# Side-chain replacements in a minibinder against the ferric uptake regulator

The target was a ferric uptake regulator of the Fur family.

Target sequence: MAQRRNTAQRASILQALEGTDEFLSAQELHTALRGSGSSIGLATVYRALQDMAGGGDLDTVRTPSGEVLYRQCAQPRHHHHLVCRVCGRTQEVEAPSVERWARTVAAEFGYSDINHEVELFGVCPACAAPRVEANTG

Starting binder sequence: SRREEQLRRKRAIRRKYYPQMQALTQEIQAIRARAKRLARRGELSPEIKARLEQRIEERFDAMERVEAEMERELDAVEREQ

Predicted complex (target, then binder):
Amino acid sequence: MAQRRNTAQRASILQALEGTDEFLSAQELHTALRGSGSSIGLATVYRALQDMAGGGDLDTVRTPSGEVLYRQCAQPRHHHHLVCRVCGRTQEVEAPSVERWARTVAAEFGYSDINHEVELFGVCPACAAPRVEANTG
Amino acid sequence: SRREEQLRRKRAIRRKYYPQMQALTQEIQAIRARAKRLARRGELSPEIKARLEQRIEERFDAMERVEAEMERELDAVEREQ
């Protein structure tokens, strides 16, 4: 039986990020987690942060020295984008059931560090609108 | 004091290794940004996706090695008490 990824680690990181509005480094988060009693490794913190940032769950910035800093998004962000294939307009969409399905599949087959991006390609309402014959007048 | 020197040495060790972690993080972000651009263009084949994921995994493996080296040096400082 494949063992799950540790969602408690992700929750702990998010909880530490909720304690501040500031962008934090992975090292600052690791120090805070160790100070609260966690035995989490620094590389594990980096992996969790990069996975959450890649999934759109965190805001990131890069300092002039190149260091990446992390903050919990003001609004939840997901991998999931709806993209107009005509004009390229992109909007975030929420799909919690897809995220749950992806985590279930990863656990079932024993994959670690799963990454998923779901993009839906279609035609936005502006590009799907008929020629504006009402406006040709 | 001996404790203050020990802490100073540990901080120096961390300053030696943390930039390596940061550089690896930047590489991972660049790879993910490329994958996202390819996906937006419909050019992210399963083969390309797998290759980029492998490159990302290699960077995480390197992070684990960097951490192991750092921890060995930190442990050595601790043992000198």
């Amino acid at each position: 039986m494949a063992q799950r990824r540790n969602t408690a680690q992700r929750a702990s990181i998010l909880q530490a990020l909720e304690g501040t509005d500031e962008f934090l480094s992975a090292q600052e988060l690791h120090t805070a987690l160790r100070g609260s009693g966690s035995s989490i490794g620094l590389a594990t913190v980096y992996r969790a942060l990069q996975d959450m940032a890649g999934g759109g769950d965190l805001d990131t910035v890069r300092t002039p020295s190149g260091e990446v800093l992390y903050r919990q998004c003001a609004q939840p962000r997901h991998h999931h984008h709806l993209v107009c294939r005509v004009c390229g307009r992109t909007q975030e969409v929420e799909a919690p059931s897809v995220e749950r399905w992806a985590r279930t599949v990863a656990a079932e087959f024993g994959y670690s560090d799963i990454n998923h991006e779901v993009e839906l390609f279609g035609v936005c309402p502006a590009c799907a609108a008929p020629r504006v014959e009402a406006n040709t007048g | 004091s001996r404790r203050e020197e020990q802490l100073r040495r540990k901080r120096a060790i961390r300053r030696k290794y943390y930039p390596q972690m940061q550089a690896l993080t930047q590489e991972i972000q660049a790879i993910r940004a490329r994958a996202k651009r390819l996906a937006r263009r419909g050019e992210l084949s399963p083969e390309i996706k797998a290759r980029l994921e492998q490159r990302i995994e290699e960077r995480f493996d390197a992070m684990e090695r960097v951490e192991a080296e750092m921890e060995r040096e930190l442990d050595a400082v601790e043992r000198e008490q």

Every structure and outcome here came from a prediction of the interface, and no affinity was measured.

## Design 1: Q26L

Q26L, in the binder's first helix, gave a predicted gain and became the parent for the next designs. Glutamine had rested against target G66 and hydrogen-bonded to its backbone. Leucine gave up that bond but packed against both G66 and target R62, so broader nonpolar contact probably outweighed the polar link.

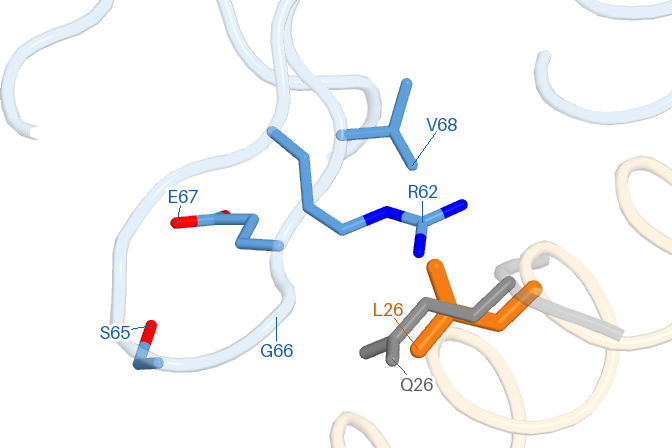
Q26L, with the old side chain in gray, the new one in orange, and target residues including R62 and G66 in blue. In every panel, a dashed line is a polar contact in that particular model; the text counts only contacts that most of the models share.

## Design 2: E67L

With E67L in its second helix, the design was expected to be a much weaker binder. The glutamate had lain against target G41 and L42 and hydrogen-bonded to the backbone of L42 and A43. Leucine cannot accept such bonds, a likely cause, though this variant could not be placed reliably on the target.

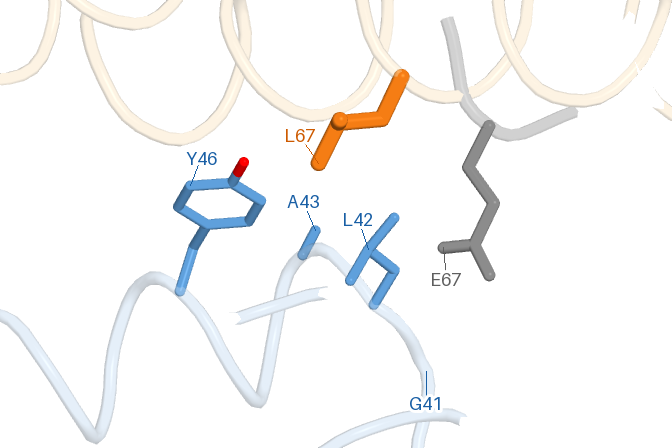
Binder replacement E67L beside target G41, L42 and A43.

## Design 3: F60Q

The second-helix replacement F60Q brought a large predicted loss. The phenylalanine had packed against target R47 and Q50, whose side chains offer nonpolar stems below their polar tips. Glutamine presumably covered these poorly, but the modelled complex was too uncertain to show it.

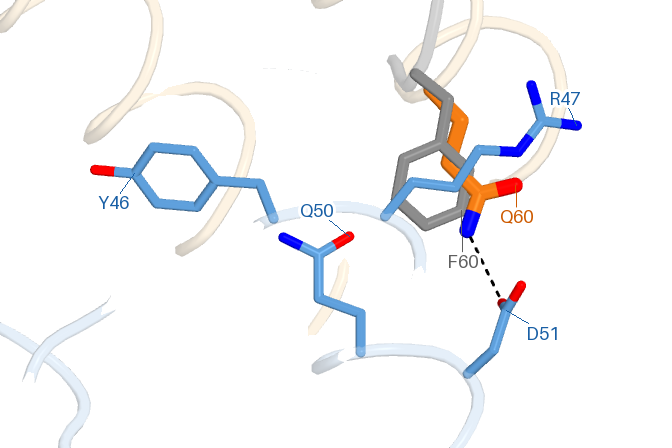
F60Q with target Y46, R47, Q50 and D51.

## Design 4: M70F

A large predicted loss also followed M70F, farther along the second helix. Methionine had only grazed target L42, and no dependable binding arrangement emerged for phenylalanine. A rigid ring may have been hard to fit, but so faint a contact did not explain the result.

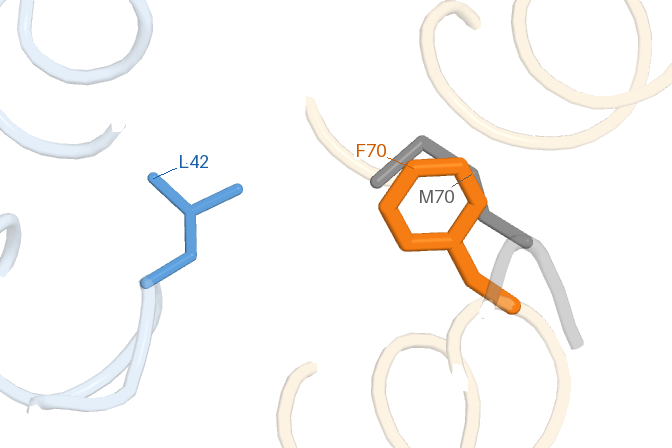
M70F next to target L42.

## Design 5: Y18D

Y18D, in the first helix, left predicted binding about the same and was not kept. Tyrosine had packed against target Q27 and L42, whereas aspartate hydrogen-bonded to Q27. The new bond may have offset the packing lost here and at binder T25, L26 and Q29.

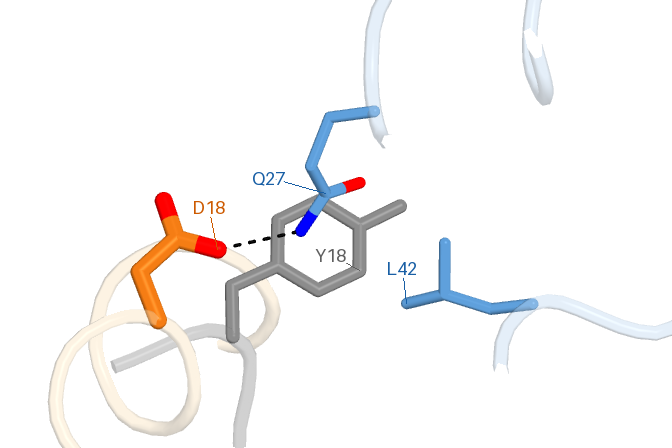
Y18D near target Q27 and L42.

## Design 6: M63L

The design carrying M63L in the second helix was expected to be a far weaker binder. Methionine had reached target Y46, while leucine merely brushed A43. Binder Q22 and T25 also lost packing, and new contacts, including a salt bridge from binder E64 to target R47, did not compensate. Methionine's reach seemed to matter.

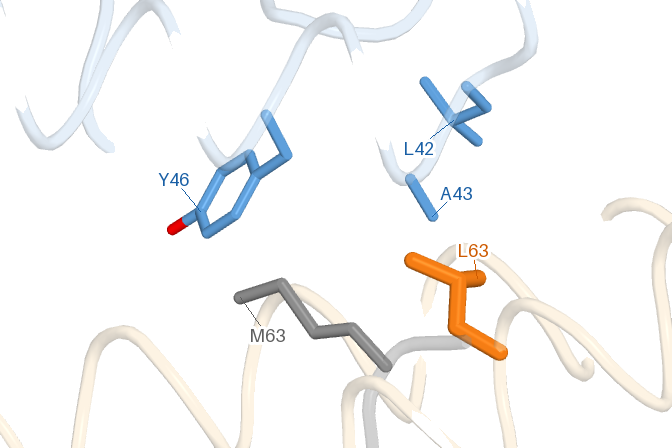
M63L among target L42, A43 and Y46.

## Design 7: M21L

In the first helix, M21L produced a large predicted loss. Methionine had nestled against target L42, A43 and Y46, and leucine retained L42 and Y46. Both side chains are hydrophobic, so the shorter, branched shape of leucine may have suited this surface less well.

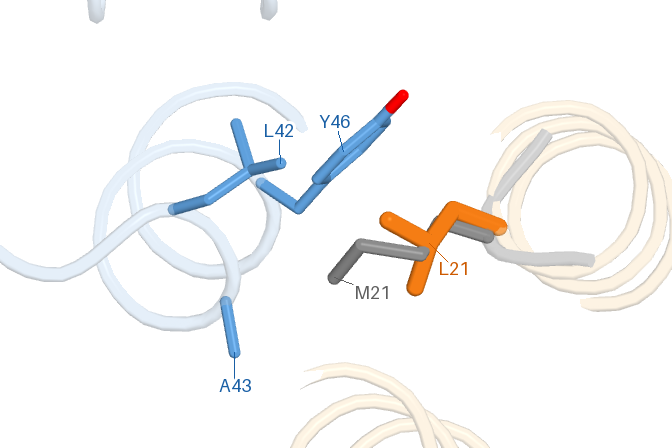
M21L facing target L42, A43 and Y46.

## Design 8: M63A

M63A came with a large predicted loss. Like leucine at this position, alanine lost target Y46 and barely reached A43. That two shorter side chains behaved alike supported the inference that binder position 63 needed to span the gap to the tyrosine.

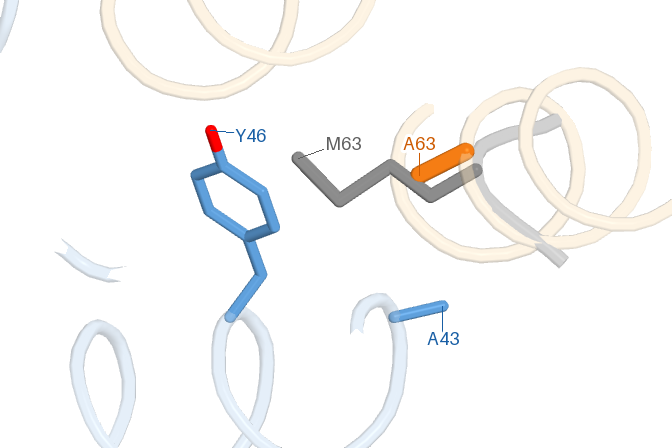
M63A with target A43 and Y46.

## Design 9: R32E

Reversing a first-helix charge with R32E was expected to make a much weaker binder. Arginine had formed a salt bridge with target D51 and a hydrogen bond to the backbone of Q50. Glutamate made neither, scarcely met Q50, and was probably repelled by D51. Binder T25 and L26 lost some packing too.

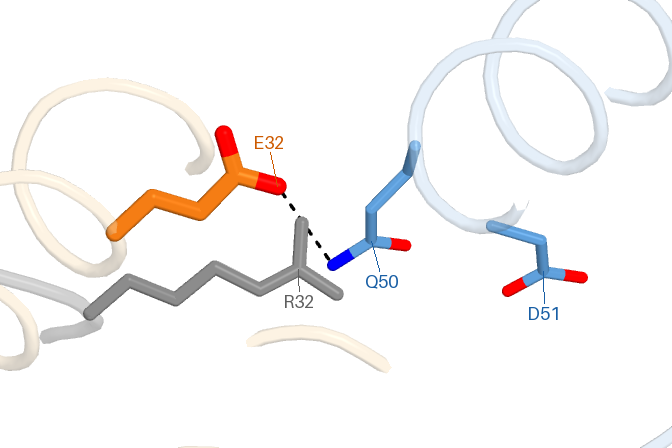
R32E beside target Q50 and D51.

## Design 10: Q22D

Q22D, in the first helix, yielded a predicted gain and joined Q26L in the parent. The glutamine had hydrogen-bonded to target Y46 in the starting design, but after Q26L it only leaned on target E67. Aspartate kept that contact and restored a bond to Y46, which apparently outweighed sitting near the negative charge of target E67.

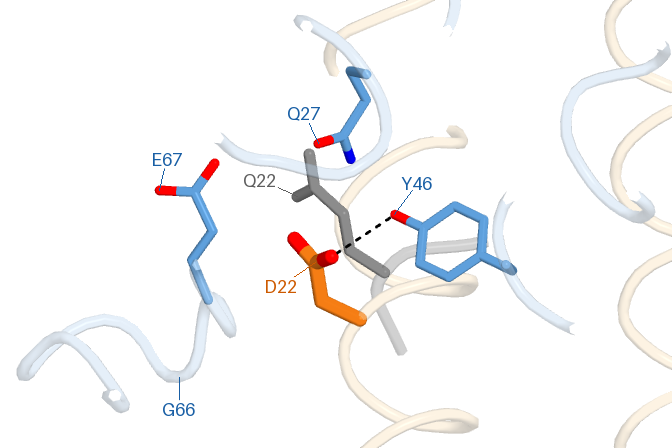
Q22D with target Q27, Y46, G66 and E67.

## Design 11: M21F

Predicted binding was essentially unchanged by M21F, and the parent kept methionine. Phenylalanine contacted target L42 and Y46 and lost A43, just as leucine had. Losing A43 therefore could not by itself explain the leucine result; the larger ring perhaps filled the space better.

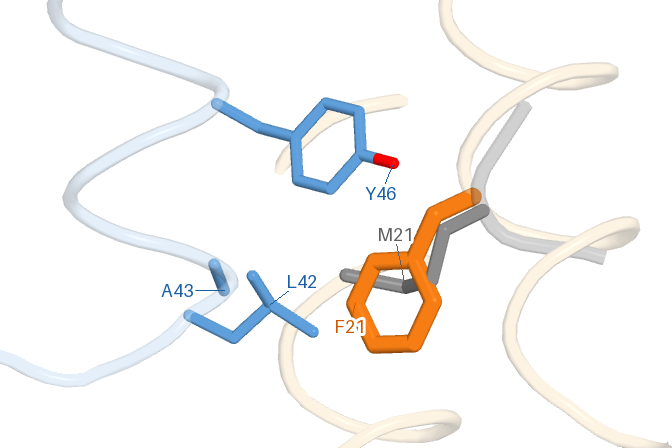
M21F against target L42, A43 and Y46.

## Design 12: E67Y

The binder replacement E67Y led to a large predicted loss. Tyrosine still touched target L42 but gave up G41 and the backbone hydrogen bonds to L42 and A43. These residues begin a target helix, where exposed backbone NH groups suit a carboxylate. Neither tyrosine nor leucine seemed able to take over that capping role.

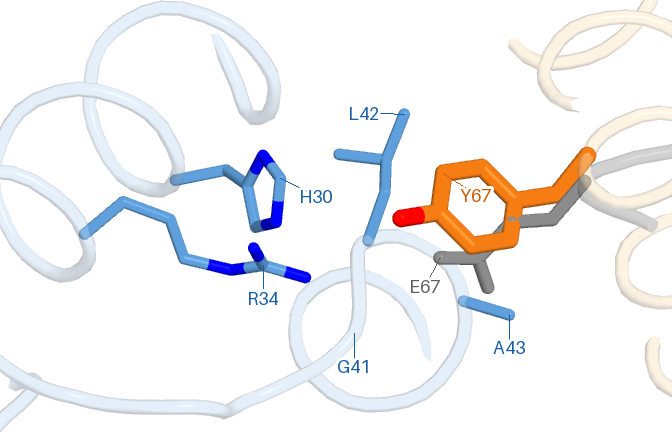
Binder replacement E67Y with target H30, R34, G41, L42 and A43.

## Design 13: D22L

The D22L design was expected to be a much weaker binder than the parent. Leucine stayed against target E67 and removed the pairing of like charges, but it could not hydrogen-bond to Y46. Binder T25 and L26 also lost packing. New hydrogen bonds from binder Q29 and R32 were evidently not enough to make up for this.

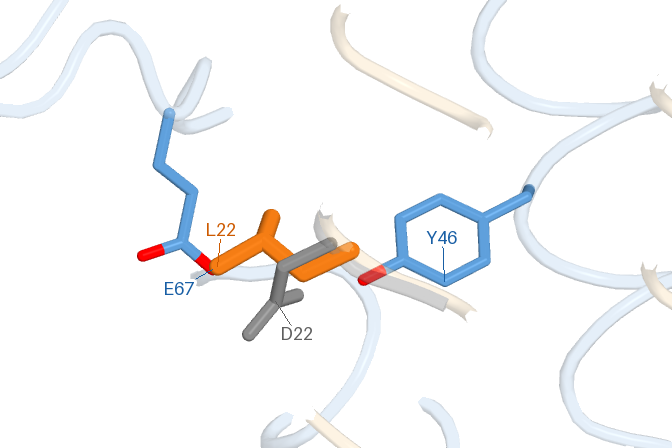
D22L near target Y46 and E67, with the old binder overlaid on the new pose.

## Design 14: F60V

F60V resulted in a large predicted loss. Valine is hydrophobic but probably too short to cover target R47 and Q50 as the ring had. Its own contacts could not be judged, because the binder's placement was unreliable.

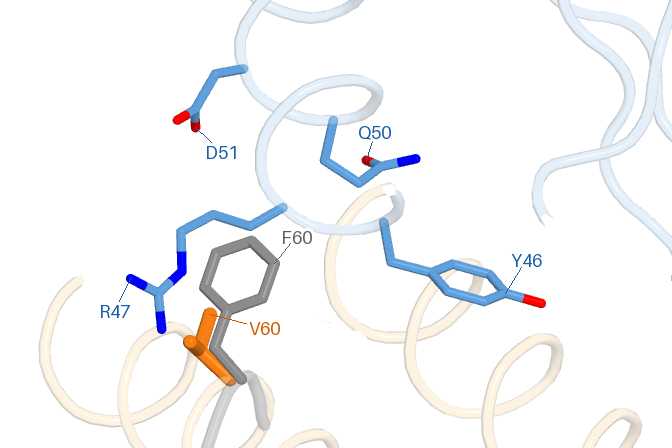
F60V alongside target Y46, R47, Q50 and D51.

## Design 15: F60E

At the same position, F60E was expected to give a far weaker binder. Glutamate kept contact with target R47 but lost Q50, and R47 switched its salt bridge from binder E57 to E64. Together with glutamine and valine, this suggested that the site favored a broad ring, even over a charge complementary to R47.

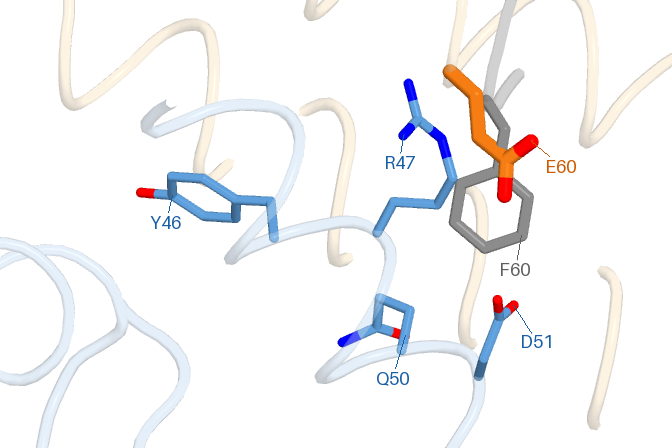
F60E shown with target Y46, R47, Q50 and D51.

## Design 16: Q29M

A predicted gain came from Q29M in the first helix, and the replacement was carried forward. In the parent, glutamine had only skimmed target Q50 and V68, whereas methionine packed against both. A flexible nonpolar chain plausibly matched the valine and the stem of Q50 better than an amide did.

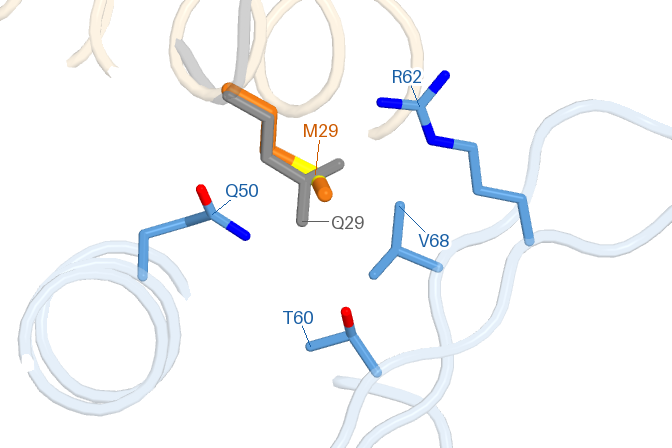
Q29M among target Q50, T60, R62 and V68, with the old binder superimposed on the new pose.

## Design 17: R32L

R32L was expected to make a weaker binder. Leucine lost the salt bridge to target D51 and the backbone bond to Q50, which it hardly touched. Binder T25 and M29 also lost their packing against Q50. The predicted loss was milder than R32E had caused in an earlier parent, perhaps because leucine added no repelling charge.

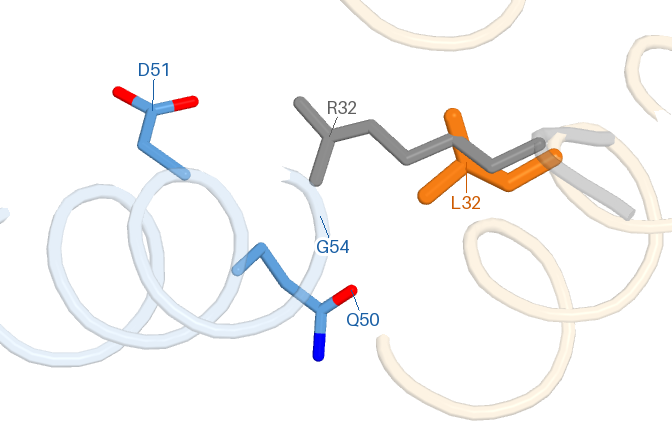
R32L near target Q50, D51 and G54.

## Design 18: Y18Q

Y18Q made little difference to predicted binding, so the parent stayed. Glutamine lost target L42 but kept Q27 and hydrogen-bonded to both Q27 and Y46. The backbone of binder R14 gained a bond to Q27, while binder M21 lost target A43 and D22 lost its bond to Y46. These exchanges appeared to cancel.

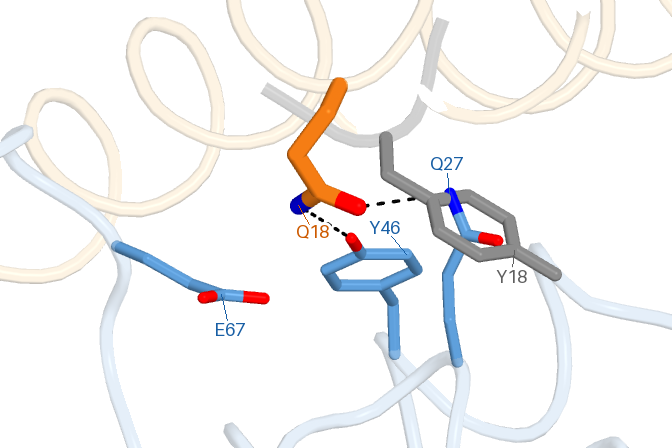
Y18Q with target Q27, Y46 and E67, the old binder laid over the new pose.

## The best design

The best design combined Q26L, Q22D and Q29M. It was expected to be a much stronger binder than the starting design, and its interface was modelled with confidence.

Final binder sequence: SRREEQLRRKRAIRRKYYPQMDALTLEIMAIRARAKRLARRGELSPEIKARLEQRIEERFDAMERVEAEMERELDAVEREQ

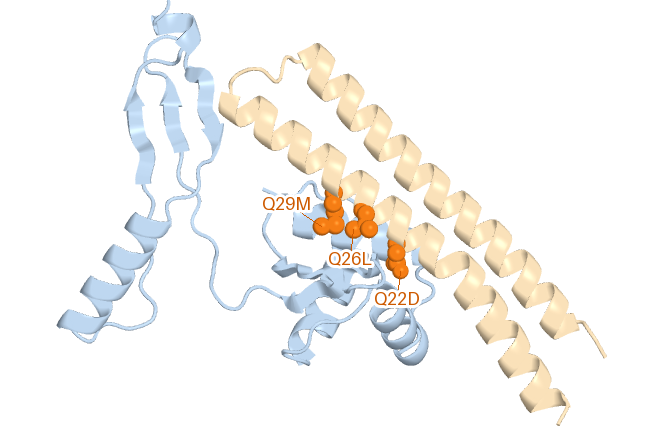
The whole final complex, with the target in pale blue, the binder in pale orange, and the side chains from Q22D, Q26L and Q29M as orange spheres.

## What this target wants from a binder

On the binder's first helix, the predictions favored nonpolar side chains at 26 and 29: leucine against target R62 and G66, and methionine against Q50 and V68, which binder T25 also contacted. Polar anchors flanked this patch, with aspartate at 22 bonding to target Y46 and arginine at 32 pairing with target D51. Position 21 accepted methionine or phenylalanine against target L42 and Y46, and position 18 tolerated tyrosine, aspartate or glutamine.

On the second helix, they favored phenylalanine at 60 across target R47 and Q50, methionine at 63 reaching target Y46, and glutamate at 67 capping the backbone of target L42 and A43. Binder E57 formed a salt bridge with target R47, though its contribution was never tested alone.

The predictions argued against smaller side chains at binder positions 60 and 63, leucine at 21 or 22, phenylalanine at 70, and giving up the charge at 32 or 67. Added hydrophobicity tended to help where it widened contact with the target, and to hurt where it displaced one of the charged anchors.